Side-chain changes in a minibinder against a LytTR family regulator

The starting design is a three-helix minibinder of 63 residues, modelled against a LytTR family transcriptional regulator from Bacillota. It lies across a strand of the target, the loop that follows it and a nearby helix.

Target: MKLQLLEKKDLVEPEIDIRYSSMTQPLNRIVQYIRQQEYLIQGIFEKKLYQIPLNEVLYFETVDKKTFMYTQHKIFECKKTLSAIEQDLIRSNVVRISKTALLNISCLVCVKPYPNHRLLAELNNEENLIVSRKYIPILRDTIRSGYYE

Starting design: MPEMTLAEYSAEINRMMITGAGSDAELEELLRRFEAAAERVLGREGLDNPENRRAVLASLDDR

Here is the predicted structure of the unmutated complex.
């Protein structure tokens, strides 16, 4: 992979040009990282409001009717419902994997079969999440869409 | 259809999920076959026990 940085002082905003013959997983991860830099999610920790970049988010989960946002280091409460967050992030790498969870597929390492036609998804922080049967095709479609144009 | 070990089913399921290769119907078939194969060894009760499932997957991976 070759990287070229060109300074053009007449640009109003920076430009990123990616030239490729076929999309690869490493290249798509770069493209999705660039896209996700524009998403900020509001979370509450110790009664303070924070703006969290989506690239730091592993997953969202509903526990006892409250929505939580999980990052590598902290768990934030979200005031929005899981469904509202799903809708806000519909063009991102965040996808529903069960009635109670949304996963950022950028953090997905591998899957294993799990009883009753489910999957166990391993994340890059070594946590595991259950992918319910209904959501397996949806998760797969999101992964495939990230590889294709 | 060729017989596969539980570990071989798991590896192929992972490959199809992570790479997006293959059809949704093929993936559903692999999931079905994995569960049937695991149930034959563990029974339904044993399959629902994480420790028993882990031990069986380890023991059946030698093929």
């Amino acid at each position: 992979m070759k990287l070229q940085l060109l300074e053009k002082k007449d640009l109003v905003e920076p430009e990123i040009d990616i030239r490729y013959s076929s999309m690869t997983q490493p290249l798509n991860r770069i493209v999705q990282y660039i896209r996700q830099q524009e998403y900020l999610i509001q979370g509450i920790f110790e009664k303070k409001l924070y703006q969290i970049p989506l690239n730091e988010v592993l997953y969202f989960e509903t526990v006892d009717k409250k929505t939580f946002m999980y990052t590598q280091h902290k768990i934030f409460e979200c005031k929005k419902t899981l469904s509202a967050i799903e809708q806000d992030l519909i063009r991102s790498n965040v996808v529903r994997i069960s009635k109670t969870a949304l996963l950022n597929i950028s953090c997905l390492v591998c899957v294993k079969p799990y009883p009753n036609h489910r999957l166990l998804a391993e994340l890059n922080n070594e946590e595991n999440l259950i992918v319910s049967r209904k959501y397996i095709p949806i998760l797969r479609d999101t992964i495939r869409s990230g590889y294709y144009e | 259809m060729p017989e596969m070990t539980l570990a071989e089913y798991s590896a192929e399921i992972n490959r199809m999920m992570i790479t997006g290769a293959g059809s949704d119907a093929e993936l559903e078939e692999l999931l079905r076959r994995f569960e049937a194969a695991a149930e034959r060894v563990l029974g339904r009760e044993g399959l629902d026990n994480p420790e028993n499932r882990r031990a069986v997957l380890a023991s059946l991976d030698d093929r």

Residues numbered above 100 are the target's; all others named here are the binder's. Helix 1 follows the target strand and sets M17 among V111, L119, I136, L139 and R140. The backbone of M16 and G20 to G22 hydrogen-bonds to R140, which also pairs with D24. Helices 2 and 3 flank the stretch from P113 to H117.

All structures and binding effects here are computed estimates that await experimental confirmation. Each mutant is built on and compared with the reference, the best design so far.

1. S23→W + L27→Y puts aromatic rings where S23 grazes R140 and L27 grazes I136 and R140. The predicted effect is strongly negative. The mutant cannot be placed reliably on the target, possibly because one or both rings crowd the surroundings of R140.

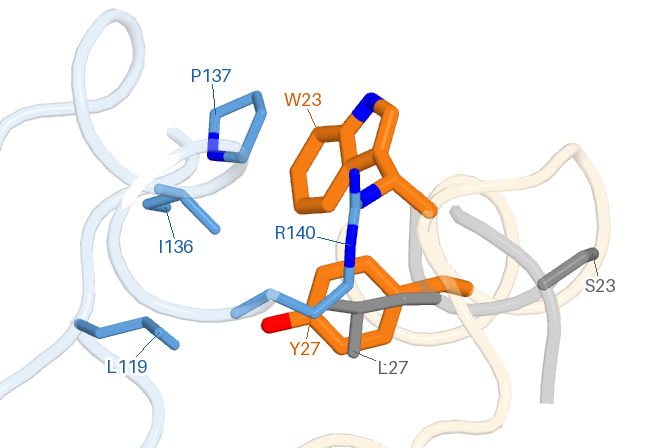
S23→W and L27→Y near target L119, I136, P137 and R140, with old side chains gray, new ones orange and target residues blue. The close-ups each come from a single predicted structure, whose polar contacts are dashed; the text follows the consensus of the predictions, so the two can differ.

2. G22→W + E35→F + L47→F alters three contact points: the G22 backbone bonds to R140, E35 bonds to the N116 backbone, and L47 rests on P115. This mutant comes out far behind in the prediction. Its binding arrangement is uncertain. Losing a flexible glycine or a polar contact could be responsible, as could the added bulk.

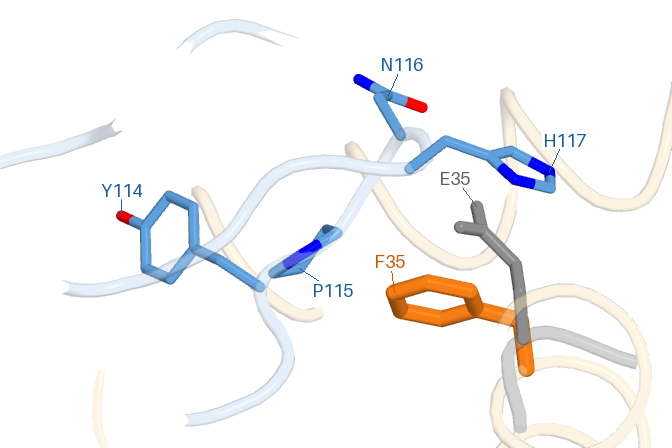
E35→F beside target Y114, P115, N116 and H117.

3. A38→L + R54→E replaces residues in helices 2 and 3 that make no lasting contact with the target. The pair is predicted to be helpful and becomes the reference. L38 now lies against P115, E54 touches and hydrogen-bonds to Y114, and L57 also meets Y114. Fuller enclosure of these two target rings probably explains the gain, though neither change is tested alone.

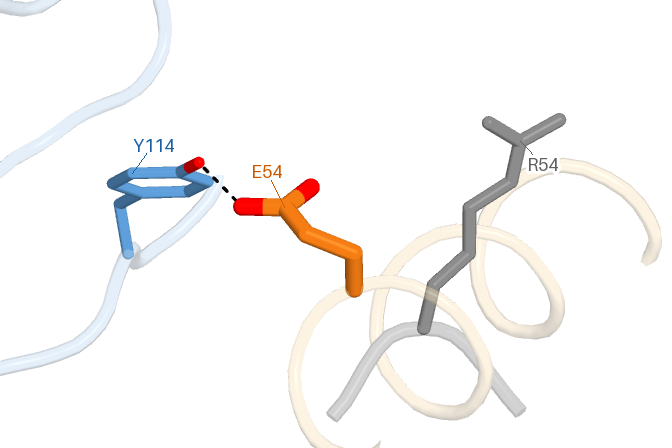
R54→E beside target Y114, with the old binder laid onto the new pose.

4. I13→F + N14→S + L57→F changes I13, which touches P113, N14, which bonds to the V111 backbone, and L57, which lies against Y114 and P115. The combination is predicted to be very harmful. S14 and F57 keep those contacts and F13 adds K112 and L119, while the D24–R144 salt bridge and E54–Y114 hydrogen bond disappear. The contacts hardly explain so large a setback; the rings may strain the fit.

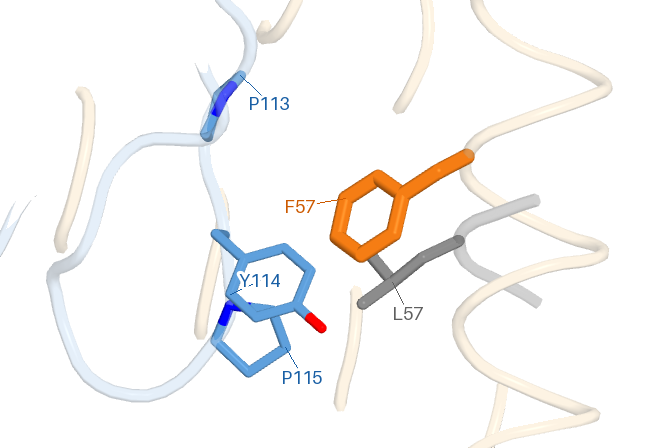
L57→F beside target P113, Y114 and P115.

5. M17→R + F34→Q + E54→V replaces the methionine lodged between the target's strand and helix, the ring on P113 and the partner of Y114. In the prediction, the mutant comes out far behind. No dependable complex emerges. A charge among V111, L119, I136 and L139 is a likely cause, since burying arginine is costly, but the other changes may contribute.

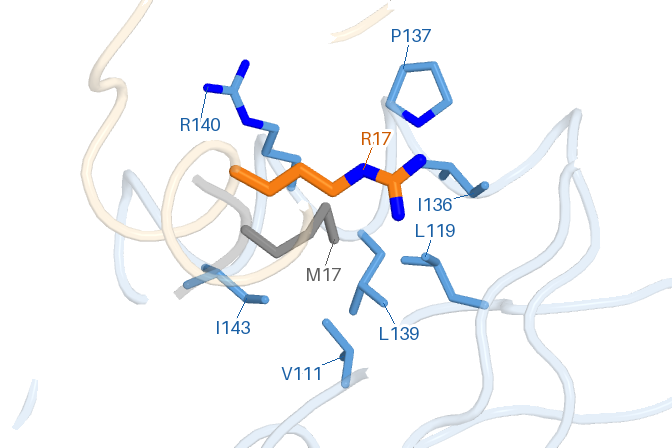
M17→R laid onto the earlier pose, among target V111, L119, I136, P137, L139, R140 and I143.

6. I18→M + E35→D + N52→S + L60→I spans all three helices. I18 skims L108, V109, C110 and I143; E35 touches P115 and bonds to the N116 backbone; N52 and L60 have no regular partner. The predicted effect is positive, and all four changes enter the reference. M18 settles on L108 and C110, D35 bonds to the backbones of both N116 and H117, and I60 brushes K112 and P113, while S52 stays free. The flexible methionine and shorter acid plausibly fit better, outweighing the lost D24–R144 and D61–K112 salt bridges.

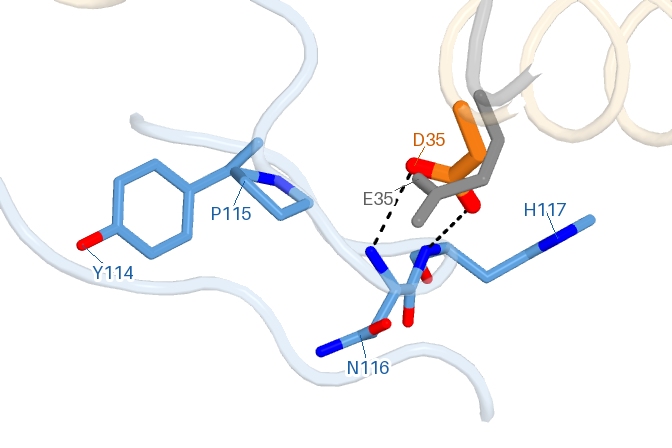
E35→D beside target Y114, P115, N116 and H117.

7. D24→L + L27→E + L31→H replaces the acid paired with R140, a leucine grazing I136 and R140, and another resting on H117. The set is predicted to be harmless but no improvement, so the reference stays. L24 meets P137, E27 makes only light contact, and H31 touches H117 and L119 and bonds to the R118 backbone. These gains may offset losing the salt bridge, the M16 bond to R140 and the polar links from E28 to H117 and R133.

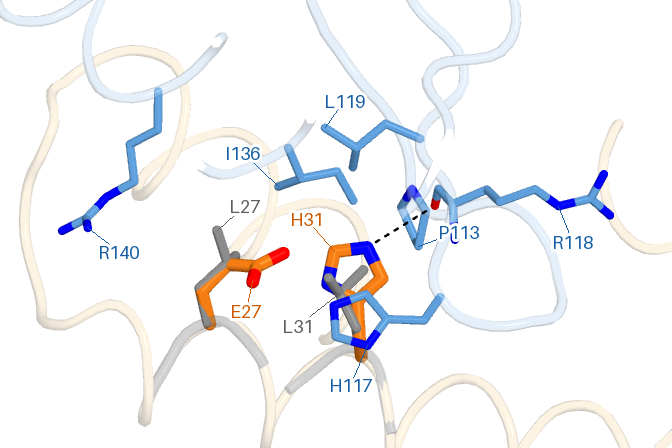
L31→H and L27→E near target P113, H117, R118, L119, I136 and R140.

8. L42→Y + G43→A + V56→L changes three helical residues that lack a steady hold on the target. The mutant comes out ahead in the prediction and becomes the reference. Only Y42 reaches the target, just brushing P115, so contacts explain little. The binder's own fold may be steadier, since alanine and leucine favor helices more than glycine and valine do.

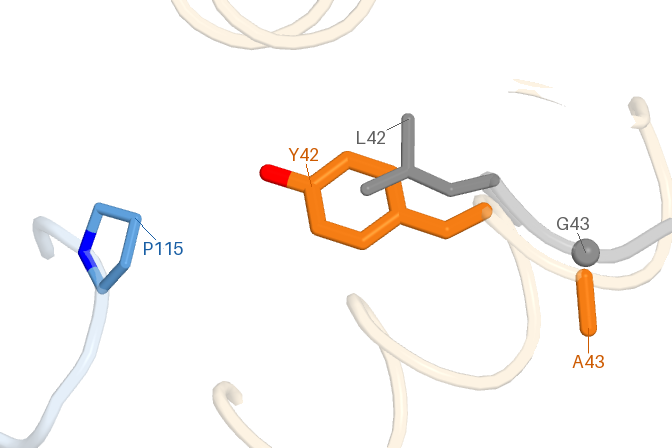
L42→Y and G43→A with target P115.

9. G22→K + D35→T alters the glycine whose backbone bonds to R140 and the acid that bonds to the N116 and H117 backbones. The predicted effect is negative. K22 retains its backbone bond, whereas T35 merely grazes H117. The missing hydrogen bonds are the likelier cause, although lysine may also be unwelcome near the positive R140.

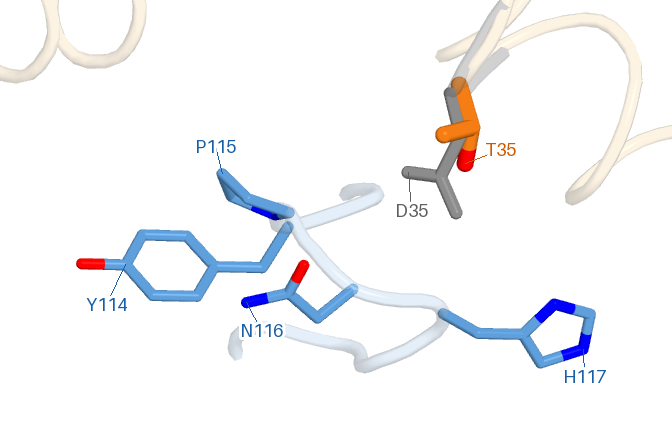
D35→T beside target Y114, P115, N116 and H117.

10. M16→Q + L57→W replaces a methionine bonded through its backbone to R140 and a leucine on P115. Together the changes are predicted to be harmful. W57 spreads over P113, Y114 and P115, but Q16 scarcely meets R140 and E54 loses its bond to Y114. The large ring may gain surface at the expense of its neighbors' fit.

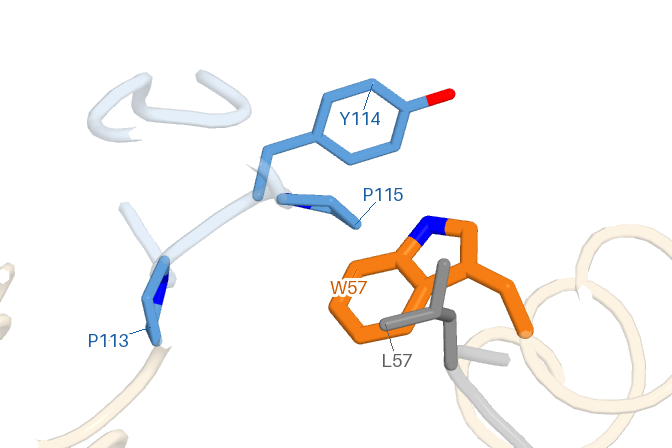
L57→W beside target P113, Y114 and P115.

11. S10→D + T19→A + D35→Y + E54→K changes S10 on P113, the unengaged T19, and the acids that bond to the target loop's backbone and to Y114. The mutant comes out far behind in the prediction. D10 still touches P113, and Y35 bonds to the backbones of Y114, H117 and R118, but K54 only skims Y114. L38 leaves P115 and E28 no longer rests on H117, suggesting that the tyrosine displaces nearby packing.

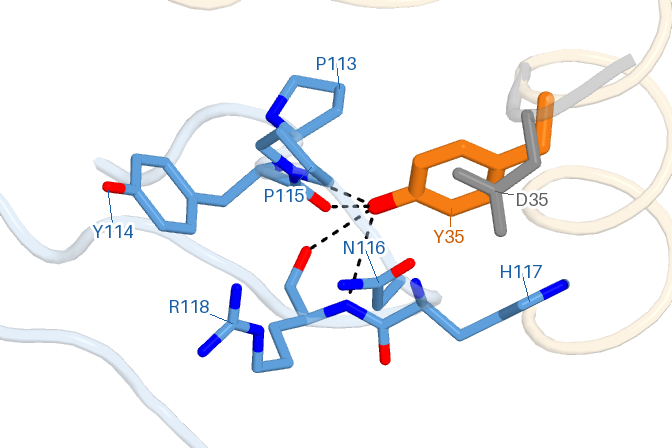
D35→Y beside target P113 through R118.

12. R32→L + E54→M replaces an arginine just reaching H117 and the glutamate bonded to Y114. The predicted effect is neutral, and the reference is kept. L32 sits against H117, while M54 only brushes Y114. Either the E54 hydrogen bond is worth little, or the new packing makes up for it.

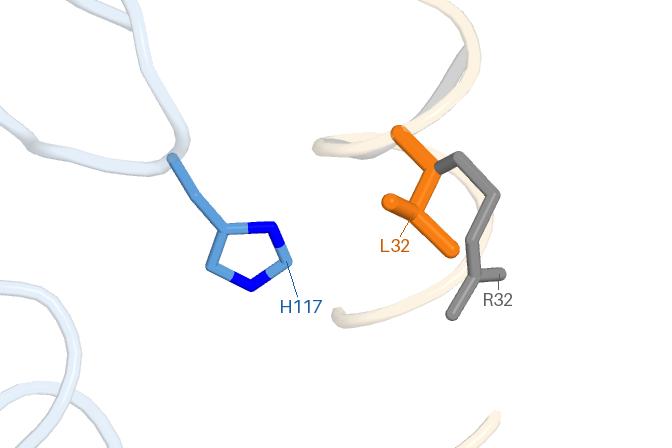
R32→L beside target H117.

13. L31→K + F34→W + V41→T alters helix 2, where L31 touches H117, F34 touches P113 and V41 has no regular target partner. This set is predicted to be harmful. K31 shifts to L119 and W34 covers P113 to P115, while the E28 packing on H117 and the E54 bond to Y114 vanish. A larger ring may again disturb the fit, and the two more polar side chains could weaken the fold.

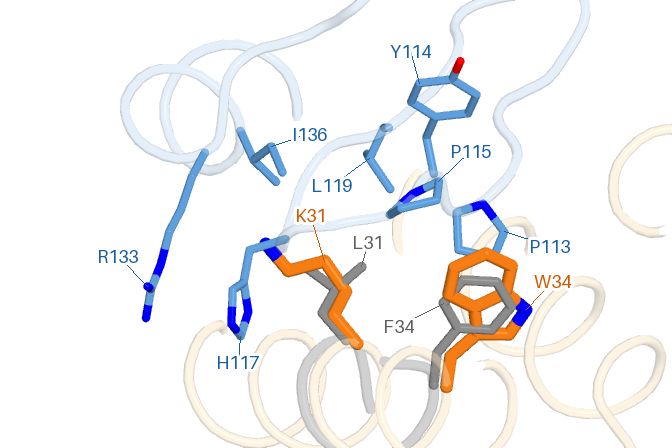
L31→K and F34→W near target P113, Y114, P115, H117, L119, R133 and I136.

14. S10→R + N14→V + E28→Q + E54→R changes S10 on P113, N14 on the V111 backbone, E28 between H117 and R133, and E54 on Y114. In the prediction, it comes out behind. R10 sits close to the like charge of K112. V14 and Q28 touch the target without the earlier polar bonds, R54 disengages, and M17 and M18 lose some packing. Lost hydrogen bonds and added positive charge against a basic surface probably both matter.

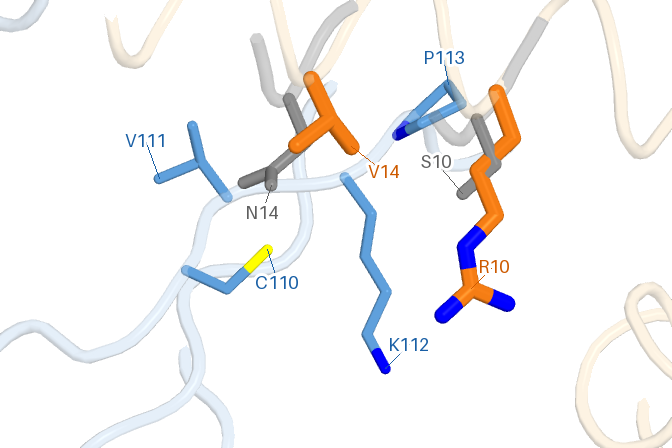
N14→V and S10→R beside target C110, V111, K112 and P113.

15. D24→E + I60→N lengthens the acid that pairs with R140 near D141, and makes the residue on P113 polar. The predicted effect is strongly negative. No trustworthy placement remains to show why. Leucine was tolerated at position 24 in mutant 7, so aspartate itself seems dispensable; a longer acid might approach D141, or asparagine might unsettle helix 3.

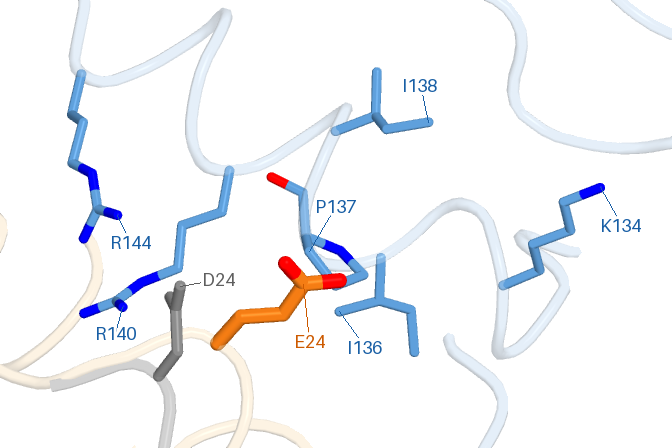
D24→E laid onto the earlier pose, near target K134, I136, P137, I138, R140 and R144.

16. T19→Y + I60→Y puts tyrosines in place of the unengaged T19 and of I60 on P113. The pair is predicted to be harmless, with no gain, and is not carried forward. Y19 stays off the target, while Y60 lies on K112 and bonds to the P113 backbone. Position 60 appears to have room for a ring, though the added contacts yield no evident benefit.

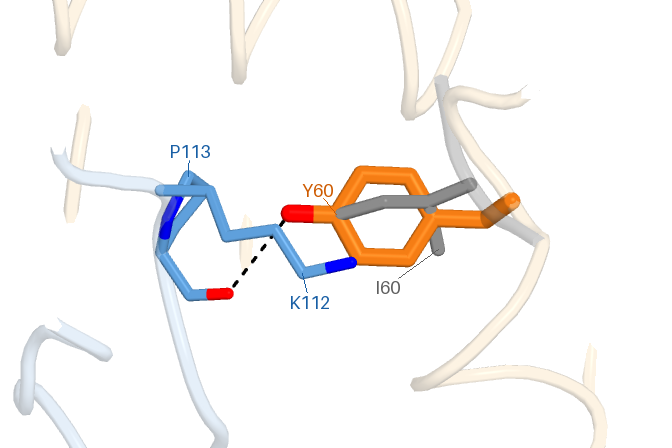
I60→Y beside target K112 and P113.

17. A21→Y + L57→E replaces the alanine whose backbone bonds to R140 and the leucine on P115. The mutant comes out behind in the prediction. Both contacts persist, but E54 loses its bond to Y114. Glutamate is probably a poorer partner for a nonpolar proline ring and may repel E54; a cost from Y21 is also possible.

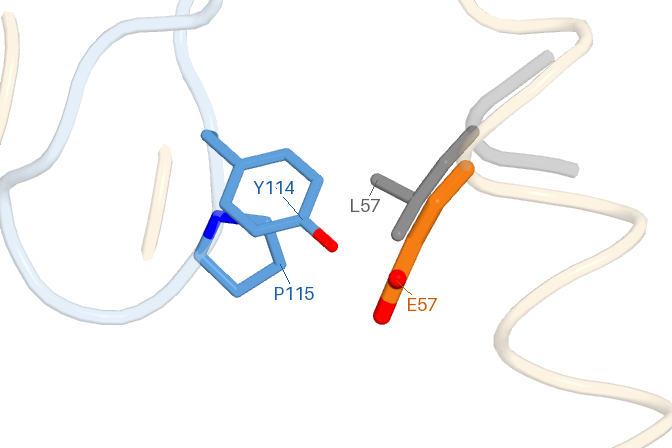
L57→E beside target Y114 and P115.

The best design is mutant 8, which carries I18→M + E35→D + A38→L + L42→Y + G43→A + N52→S + R54→E + V56→L + L60→I. It comes out far ahead of the start in the prediction, with a confidently modelled interface.

Final design: MPEMTLAEYSAEINRMMMTGAGSDAELEELLRRFDAALERVYAREGLDNPESREALLASIDDR

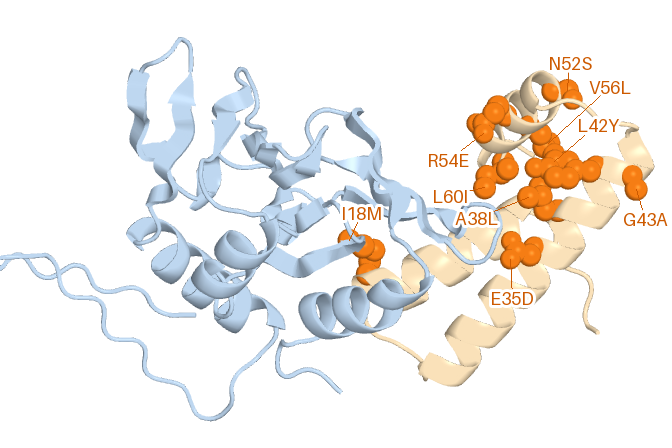
The final complex, with the target pale blue, the binder pale orange and side chains that differ from the start as orange spheres.

Against this target, the predictions favor flexible nonpolar side chains on helix 1, with M17 between the target's strand and helix and M18 on L108 and C110. They favor moderate hydrophobic bulk around P113 and P115, supplied by I13, F34, L38, L57 and I60. The preferred polar contacts are N14 to the V111 backbone, a short acid at position 35 to the N116 and H117 backbones, and a loop of small residues offering its backbone to R140. D24, E28 and E54 suit their partners, but their bonds appear exchangeable for other contacts.

The predictions disfavor charge at positions 17 and 57, added positive charge near K112 and R140, and larger rings at positions 13, 34, 35 and 57 or from 21 to 23. Each of these lessons is inferred from changes made in groups, so it applies only tentatively to a single substitution.